Antibody Fv variants against bacterial 5-hydroxyisourate hydrolase

Target, 5-hydroxyisourate hydrolase: MSTSPITTHVLDTSRGRPAEGVPVVLERLEDSGEAVVLGRGETDADGRLRDLLPPEPRPKPGTYRITFDTGAYFAAHGTTGFYPSVAITFHLRAPEEHHHVPLLLNPYGFSTYRGS

Starting Fv, numbered sequentially along each chain: VH: QVQLVESGGGVVRPGRSLRLSCAASGFTLRKYDMNWVRQAPGKGLEWVAYIAMFSTLRYYRDSVKGRFTISRDDSKNTLYLQMNSLRTEDTAVYYCARFGGDDKFGGYGFNYMDVWGLGTTVTVSS VL: DIVMTQSPLSLSVTPGEPASISCRSSQSVLLFDPYSALDWYLQKPGHSPQLLIYLVSKRASGVPDRFSGSGSGTEYTLKISRVEAEDVGVYYCMQTYRSPYTFGQGTKLEIK

Co-folded model of the target and the binder:
């Protein structure tokens, strides 16, 4: 499976289901404080986004931010949520390793971790 | 057929406001990042503003920050540019342009303007 | 700000002859190797701009194979192997690496 070196998976823990159709943006934060948009997409029927970046080359080491439009997701389901968006900033230190940054989401809470 | 059509241009005096609209057809605006680009008479192209596929991420050229607001109403498939405190140097044809499109890398994260509108003319003069 | 500098600014070409347009960025526009955020647009007289080349070398749909793009780092080139009358217009390079997104000054291509 040819996948992005940075991936995500969104689970809607309030429904016990993958979160389909969540818009996602990936940015690299430069030392100057400016952000570079590197990739975007929407989660699929399995709640996954596999093509956020091309499979090659490996991303530069640095600080990255992945942002989820959780407000759009909840609005599409007729649910009022606390989070208009969720942004997760993480270090990418080993570019040869895969970086999976999942989101466990419900209307009033979320969790993230480095997965595999 | 994929199309962008701008409207709302006109002739106004300095200090006044205009609101430009860009109607998208043949595709769902919600899935795309969008831009405004302008061209003063006899001059080159100048990027003005960007809005991501979700409304919370927006960028502006410095000369319009605080005066112009890019926005989108995805339920109406329409992009907007609210232009306040207009100056003579804002005189231009204004184009809306769509970032992205199909390619073999999934198309995401690569910002190229694959669809352009027809343009609407804004003239700011005394 | 990333400044994009085109050369030449004006070009007069006999039909059937090649043309070459340079674009230099004031700093790198490399998103990640080998992908640079460098595109070329053509604005024909009286028309809206149209995408010609994206990501340095990829031709947009419907663009003839006589158009090619190349380059890396801060130096990029658009080539037309045989200029035709329909190629008249102004050519712009553009970087979309980071805000503010910027165009080159434009290169006007005319037929001799």
């Amino acid at each position: 499976m040819s996948t992005s070196p940075i991936t995500t998976h969104v689970l809607d823990t309030s429904r016990g289901r993958p979160a389909e159709g969540v818009p996602v943006v990936l940015e690299r934060l430069e030392d100057s404080g400016e952000a570079v948009v590197l990739g975007r997409g929407e989660t699929d029927a399995d709640g996954r986004l596999r093509d956020l970046l091309p499979p090659e080359p490996r991303p530069k080491p640095g600080t990255y931010r992945i942002t989820f439009d959780t407000g759009a997701y909840f609005a599409a389901h007729g649910t009022t949520g606390f989070y208009p968006s969720v942004a997760i900033t993480f270090h990418l230190r080993a570019p040869e390793e895969h970086h999976h940054v999942p989101l466990l989401l419900n209307p009033y809470g979320f969790s993230t971790y480095r997965g595999s | 057929q994929v199309q962008l059509v701008e409207s709302g241009g006109g002739v106004v005096r300095p200090g006044r406001s205009l609101r430009l609209s860009c109607a998208a057809s043949g595709f769902t605006l919600r899935k795309y990042d969008m831009n405004w680009v302008r061209q003063a008479p006899g001059k080159g192209l100048e990027w003005v503003a960007y809005i991501a596929m979700f409304s919370t991420l927006r960028y502006y050229r410095d000369s319009v920050k605080g005066r112009f607001t890019i926005s989108r109403d995805d339920s109406k498939n329409t992009l907007y540019l609210q232009m306040n405190s207009l100056r003579t140097e804002d005189t231009a044809v204004y184009y809306c342009a769509r970032f992205g499109g199909d390619d073999k890398f999934g198309g995401y994260g690569f910002n190229y303007m694959d669809v352009w509108g027809l343009g609407t003319t804004v003239t700011v003069s005394s | 700000d990333i400044v994009m500098t085109q050369s030449p600014l004006s070009l007069s070409v006999t039909p059937g002859e090649p043309a070459s347009i340079s674009c230099r960025s004031s700093q790198s526009v490399l998103l990640f190797d080998p992908y640079s955020a460098l595109d070329w647009y053509l604005q024909k007289p009286g028309h809206s701009p149209q995408l010609l080349i994206y990501l340095v070398s990829k031709r947009a749909s419907g663009v003839p194979d006589r158009f090619s793009g190349s380059g890396s780092g801060t130096e990029y080139t658009l080539k037309i192997s045989r200029v035709e009358a329909e190629d008249v217009g102004v050519y712009y390079c553009m970087q979309t690496y980071r805000s503010p997104y910027t165009f080159g000054q434009g290169t006007k291509l005319e037929i001799k």

All structures and binding effects described here are computed predictions, and none is a laboratory measurement.

Round 1. VH F54I, compared with the starting design, produces far tighter predicted binding. VH Phe54, in CDR-H2, lies against target Pro23, Val24, Val25, Thr67 and Asp69. Isoleucine keeps these contacts and also reaches target Phe68, which suggests that a branched aliphatic side chain fits this largely nonpolar strand surface better than a flat ring. Elsewhere, VH Tyr50 now meets target Val37, and VH Tyr59 hydrogen-bonds to target Arg65. The replacement is carried forward.

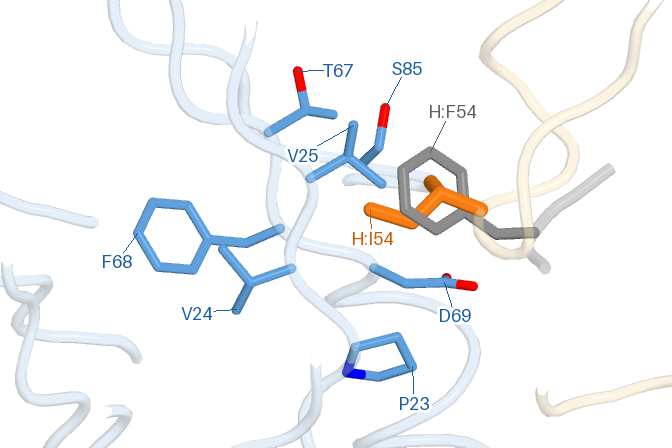
VH F54I, with the old side chain in gray, the new one in orange and target residues, including Pro23, Val25, Thr67 and Phe68, in blue. Only one of the repeated predictions is pictured each time, with dashes for its possible hydrogen bonds; some don't hold up in repeat predictions, and the text doesn't count them.

Round 2. The VH F99R variant is predicted to perform on par with the best design so far. VH Phe99, in CDR-H3, only grazes target Arg40, whereas arginine presses against it and brings like charges together. New backbone hydrogen bonds, from VH Gly107 to target Arg40 and VH Gly109 to target Leu38, may offset both the repulsion and lost contacts such as the bond from VH Tyr59 to target Arg65. Phenylalanine stays.

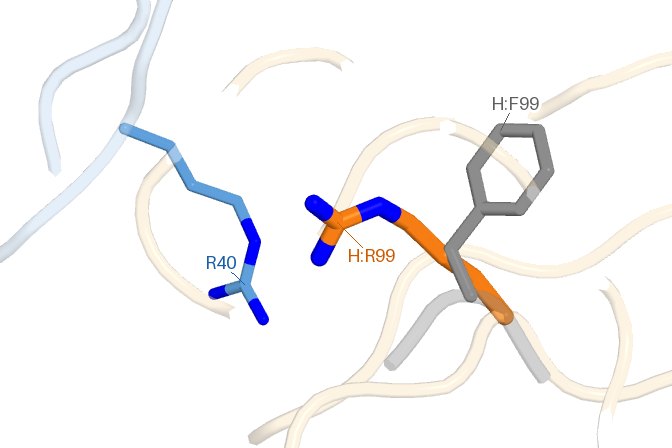
VH F99R beside target Arg40.

Round 3. On this prediction, VH D33W, G109N and N111F together would leave binding about the same. In CDR-H1, VH Asp33 gives up its salt bridge to target Arg40, and tryptophan instead covers target Val25, Val37 and Arg40. In CDR-H3, VH Asn109 rests against that arginine where glycine made only faint contact, and VH Phe111 swaps a hydrogen bond to it for packing against it and target Val37. Added packing plausibly balances the lost polar interactions. None of these replacements is kept.

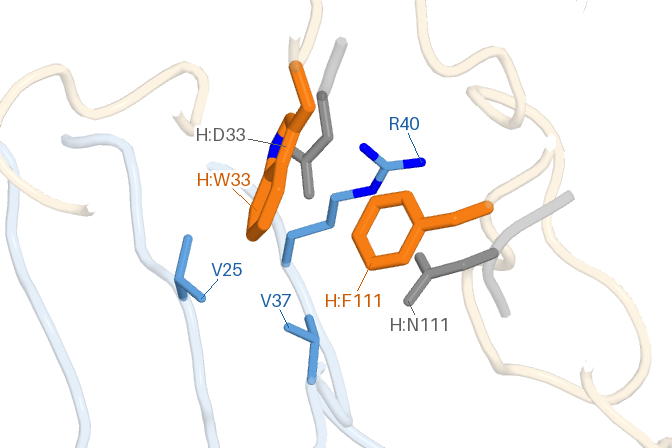
VH D33W and N111F with target Val25, Val37 and Arg40.

Round 4. If I had to sum up the prediction for VL Y97F in a word, it'd be worse. VL Tyr97, in CDR-L3, hydrogen-bonds to target Arg28 and Glu30 while leaning on Val36. Phenylalanine preserves the packing but lacks the hydroxyl, so the lost hydrogen bonds are the likely cost. Tyrosine stays.

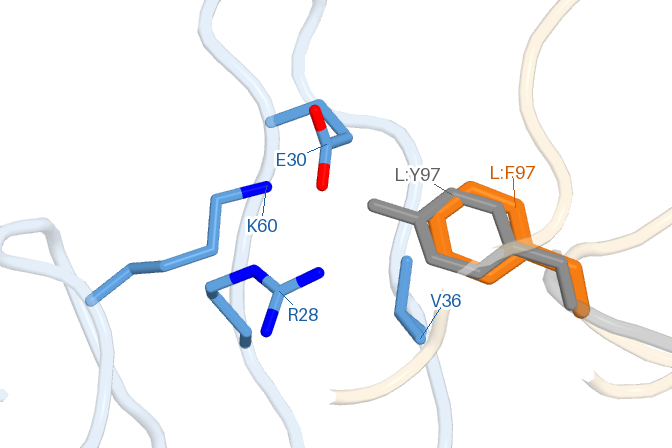
VL Y97F with target Arg28, Glu30 and Val36.

Round 5. VH S55K, compared with the best design so far, produces equivalent predicted binding. At this CDR-H2 position, serine and lysine both just brush target Asp69, and the added positive charge forms no salt bridge. Serine stays.

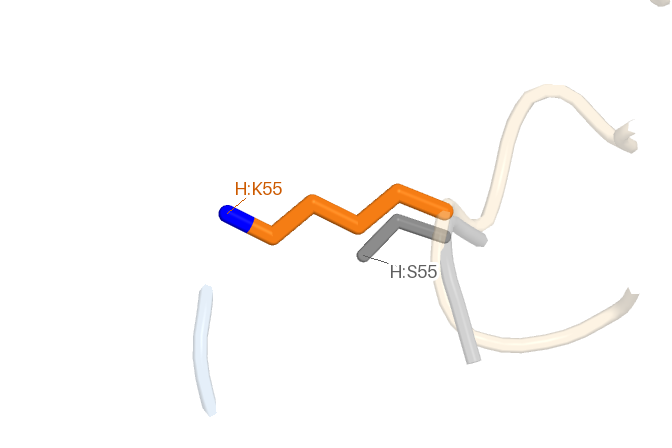
VH S55K, with no target residue near enough to draw.

Round 6. The variant combining VH M53I, VH N111P and VL Y101Q is predicted to perform far worse than the best design so far. VH Ile53, in CDR-H2, retains methionine's contacts with target Pro23 and Arg40 and adds Val25 and Gly41. However, VH Pro111 loses the hydrogen bond to target Arg40, VL Gln101 in CDR-L3 loses a slight touch on target Val37, and VL Phe32 parts from target Pro54. That hydrogen bond also disappears in round 3 without a net penalty, so proline may do further harm by constraining CDR-H3. No single replacement can be blamed, and all are dropped.

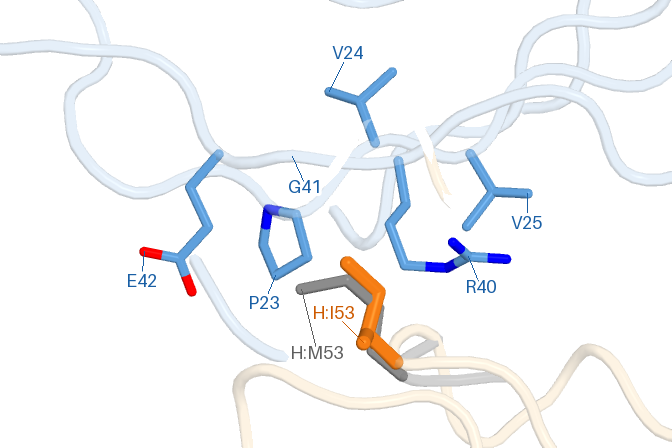
VH M53I with target Pro23, Val25, Arg40 and Gly41.

Round 7. On this prediction, VH I54R, VH G107Y and VL Y97L would make binding far weaker. The variant cannot be placed reliably on the target, so there are no new contacts to explain the result. Chemically, it puts a charge where VH Ile54 fits a nonpolar patch, adds bulk where VH Gly107 in CDR-H3 skims target Arg40 and Asp51, and removes the VL Tyr97 hydroxyl. Any of these could contribute, and the set is discarded.

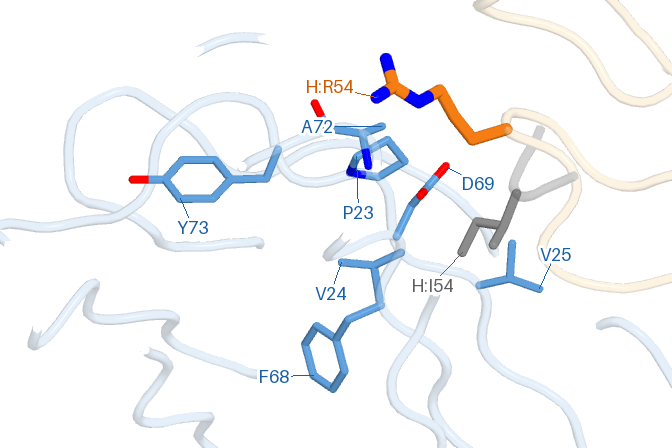
VH I54R, with the variant laid onto the earlier design's pose, near target Pro23, Val25, Phe68 and Asp69.

Round 8. Summed up in a word, the prediction for VH M53F is better. Methionine contacts target Pro23 and Arg40, and phenylalanine extends that coverage to Val24 and Val25, probably burying more of the nonpolar patch beside VH Ile54. VH Tyr108 also gains contact with target Leu52, and VL Arg98 with target Glu30. The improvement comes even though VL Tyr97 loses its bond to target Glu30, VH Tyr50 leaves target Val37, and VL Asp1 approaches the like charge of target Glu34. The replacement is carried forward.

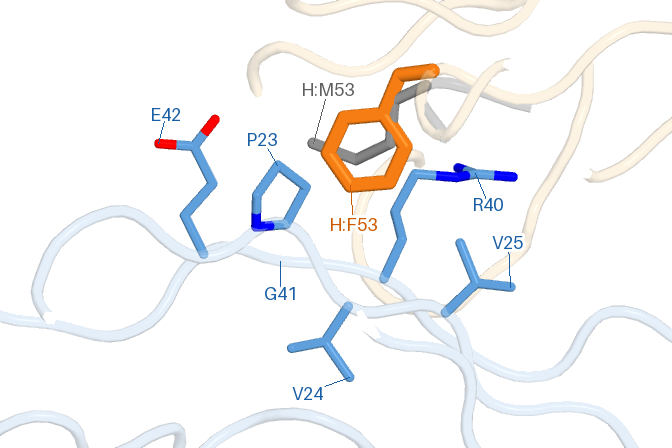
VH M53F with target Pro23, Val24, Val25 and Arg40.

Round 9. VH D103E produces predicted binding equivalent to that of the best design so far. Neither acid makes lasting contact with the target from this CDR-H3 position, so the extra length appears to have nothing to act on. Aspartate stays.

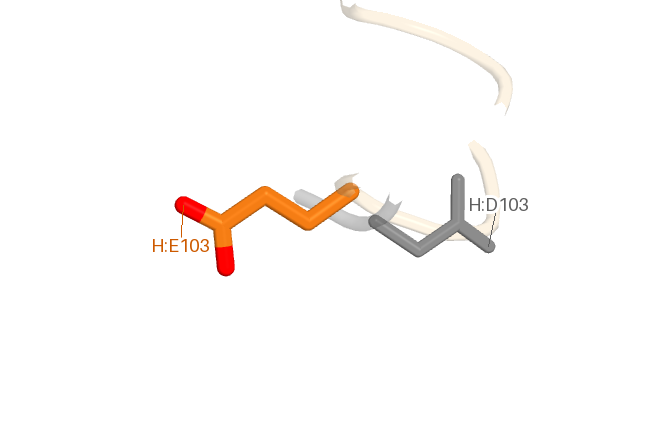
VH D103E, with no target residue within drawing range.

Round 10. Against the target, the VH G109Y variant is expected to perform about as well as the best design so far. VH Gly109 by now makes a backbone hydrogen bond with target Leu38, while tyrosine instead lies along target Gly39 and Arg40. Other contacts shift too: VH Asn111 loses its bond to target Arg40, for example, and VH Lys31 gains one. The exchanges seem to cancel, and glycine stays.

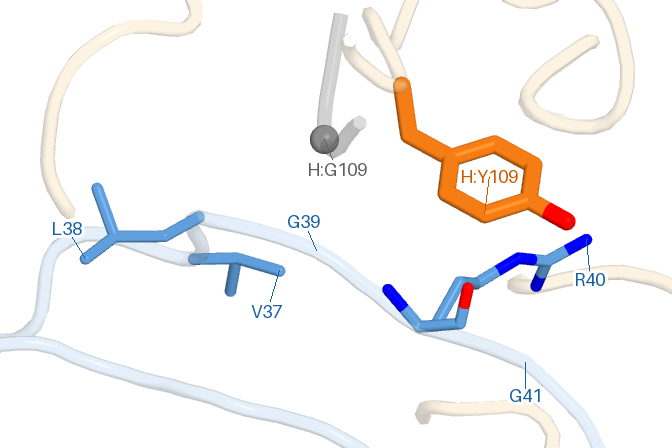
VH G109Y with target Leu38, Gly39 and Arg40.

Round 11. On this prediction, VH R58K, VL A37V and VL S99T would make binding stronger. VH position 58 in CDR-H2 and VL position 37 in CDR-L1 have no stable target contact before or after. In CDR-L3, VL Ser99 only skirts target Glu34 and Ala35, but threonine hydrogen-bonds to the Ala35 backbone through both its own backbone and its hydroxyl. VH Tyr108 also gains a backbone hydrogen bond to target Arg40. Threonine's preference for extended conformations may help it pair with the target strand, although its effect is not isolated. All three replacements are carried forward.

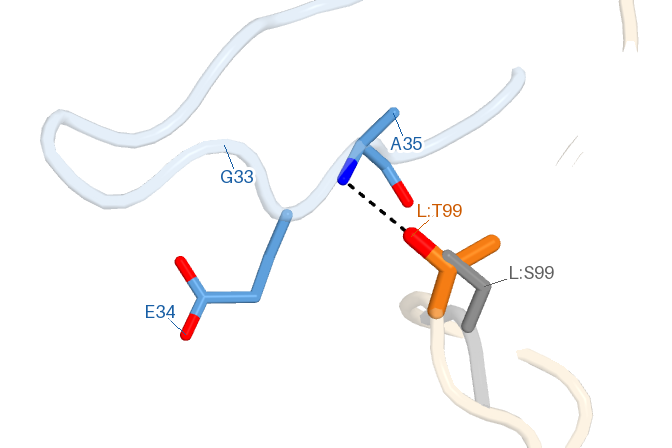
VL S99T with target Gly33, Glu34 and Ala35.

Round 12. If I had to sum up the prediction for VH R30A, Y59A and Y108F, it'd be far worse. In CDR-H1, VH Ala30 cannot make arginine's salt bridge to target Glu42. In CDR-H2, VH Ala59 loses tyrosine's hydrogen bonds to target Glu27 and Arg65 and its contact with Ala35. VH Asp33 also stops packing against target Arg40. VH Phe108 keeps the CDR-H3 backbone bond to target Arg40 and still covers Leu52, Leu53 and Pro54, so one or both alanines are the likelier cause. None is kept.

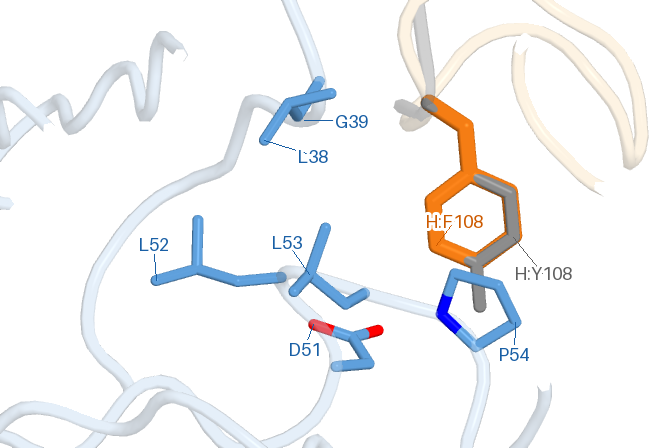
VH Y108F with target Leu52, Leu53 and Pro54.

Round 13. VH F53V, I54T and G109Y, compared with the best design so far, produce looser predicted binding. VH Val53 holds target Arg40 but no longer reaches Pro23 or Val25, and the more polar VH Thr54 loses target Phe68. VH Tyr109 trades the backbone bond with target Leu38 for a bond to the Asp51 backbone and packing from Asp51 to Pro54. Poorer coverage of the nonpolar patch may outweigh these additions and new bonds from VH Ser55 to target Asp69. The set is dropped.

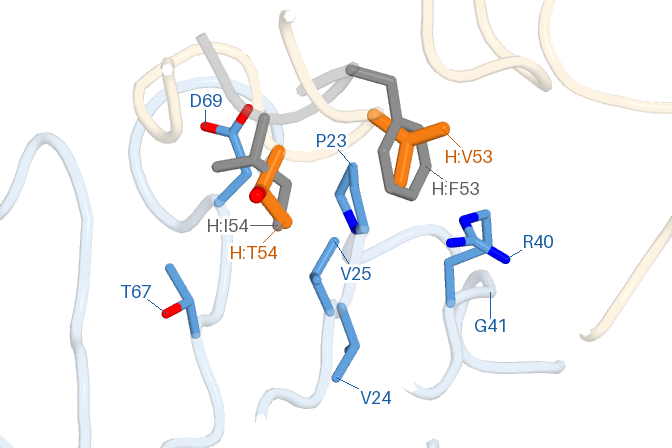
VH I54T and F53V with target Pro23, Val25, Arg40 and Thr67.

Round 14. The VL F32I variant is predicted to perform on par with the best design so far. VL Phe32, in CDR-L1, spans target Leu38, Leu53, Pro54 and Pro57, while isoleucine reaches only the prolines. VH Tyr108 loses its bond to target Arg40, but VL Leu31 takes over the contact with target Leu38, which may compensate. Phenylalanine stays.

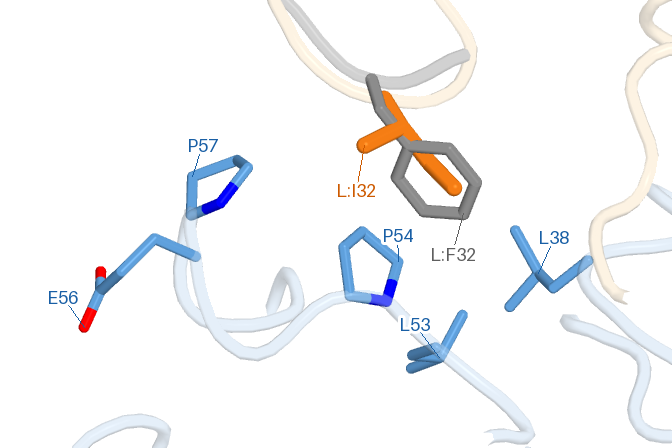
VL F32I with target Leu38, Leu53, Pro54 and Pro57.

The best design overall is that of round 11, carrying VH M53F, F54I and R58K with VL A37V and S99T. It is predicted to bind far better than the starting design, and its interface is modelled with confidence.

Final Fv: VH: QVQLVESGGGVVRPGRSLRLSCAASGFTLRKYDMNWVRQAPGKGLEWVAYIAFISTLKYYRDSVKGRFTISRDDSKNTLYLQMNSLRTEDTAVYYCARFGGDDKFGGYGFNYMDVWGLGTTVTVSS VL: DIVMTQSPLSLSVTPGEPASISCRSSQSVLLFDPYSVLDWYLQKPGHSPQLLIYLVSKRASGVPDRFSGSGSGTEYTLKISRVEAEDVGVYYCMQTYRTPYTFGQGTKLEIK

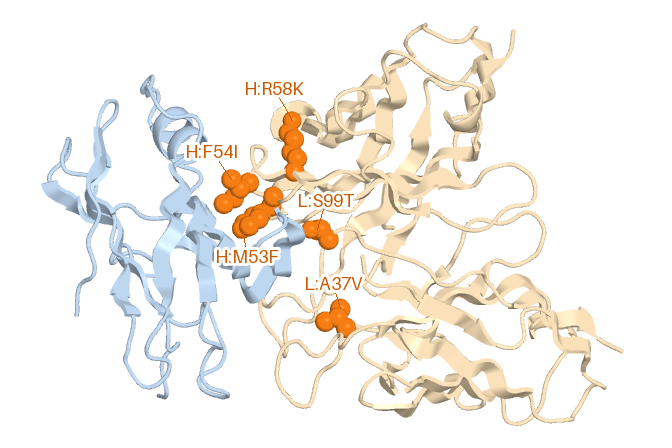
The whole final complex, with the target in pale blue, the binder in pale orange and side chains that differ from the start as orange spheres.

The predictions favor a binder that covers the target's nonpolar patch around Pro23 and Val25, with an aromatic ring at VH 53 and a branched aliphatic side chain at VH 54. The target's Leu52 to Pro57 loop takes an aromatic residue at VH 108 and a hydrophobic one, phenylalanine or isoleucine, at VL 32.

Around that packing, the favored design supplies polar partners: VL Tyr97 for target Arg28 and, on evidence from combined replacements, VH Arg30 for target Glu42, VH Tyr59 for target Glu27 and Arg65, and VL Thr99 for the target Ala35 backbone. Target Arg40 is held by VH Asp33, VH Asn111 and the CDR-H3 backbone, although a more aromatic surrounding fares about as well.

The predictions argue against removing the VL Tyr97 hydroxyl. Less certainly, because these changes come only in groups, they also disfavor charged or polar residues at VH 54, small ones at VH 30, 53 and 59, and proline at VH 111.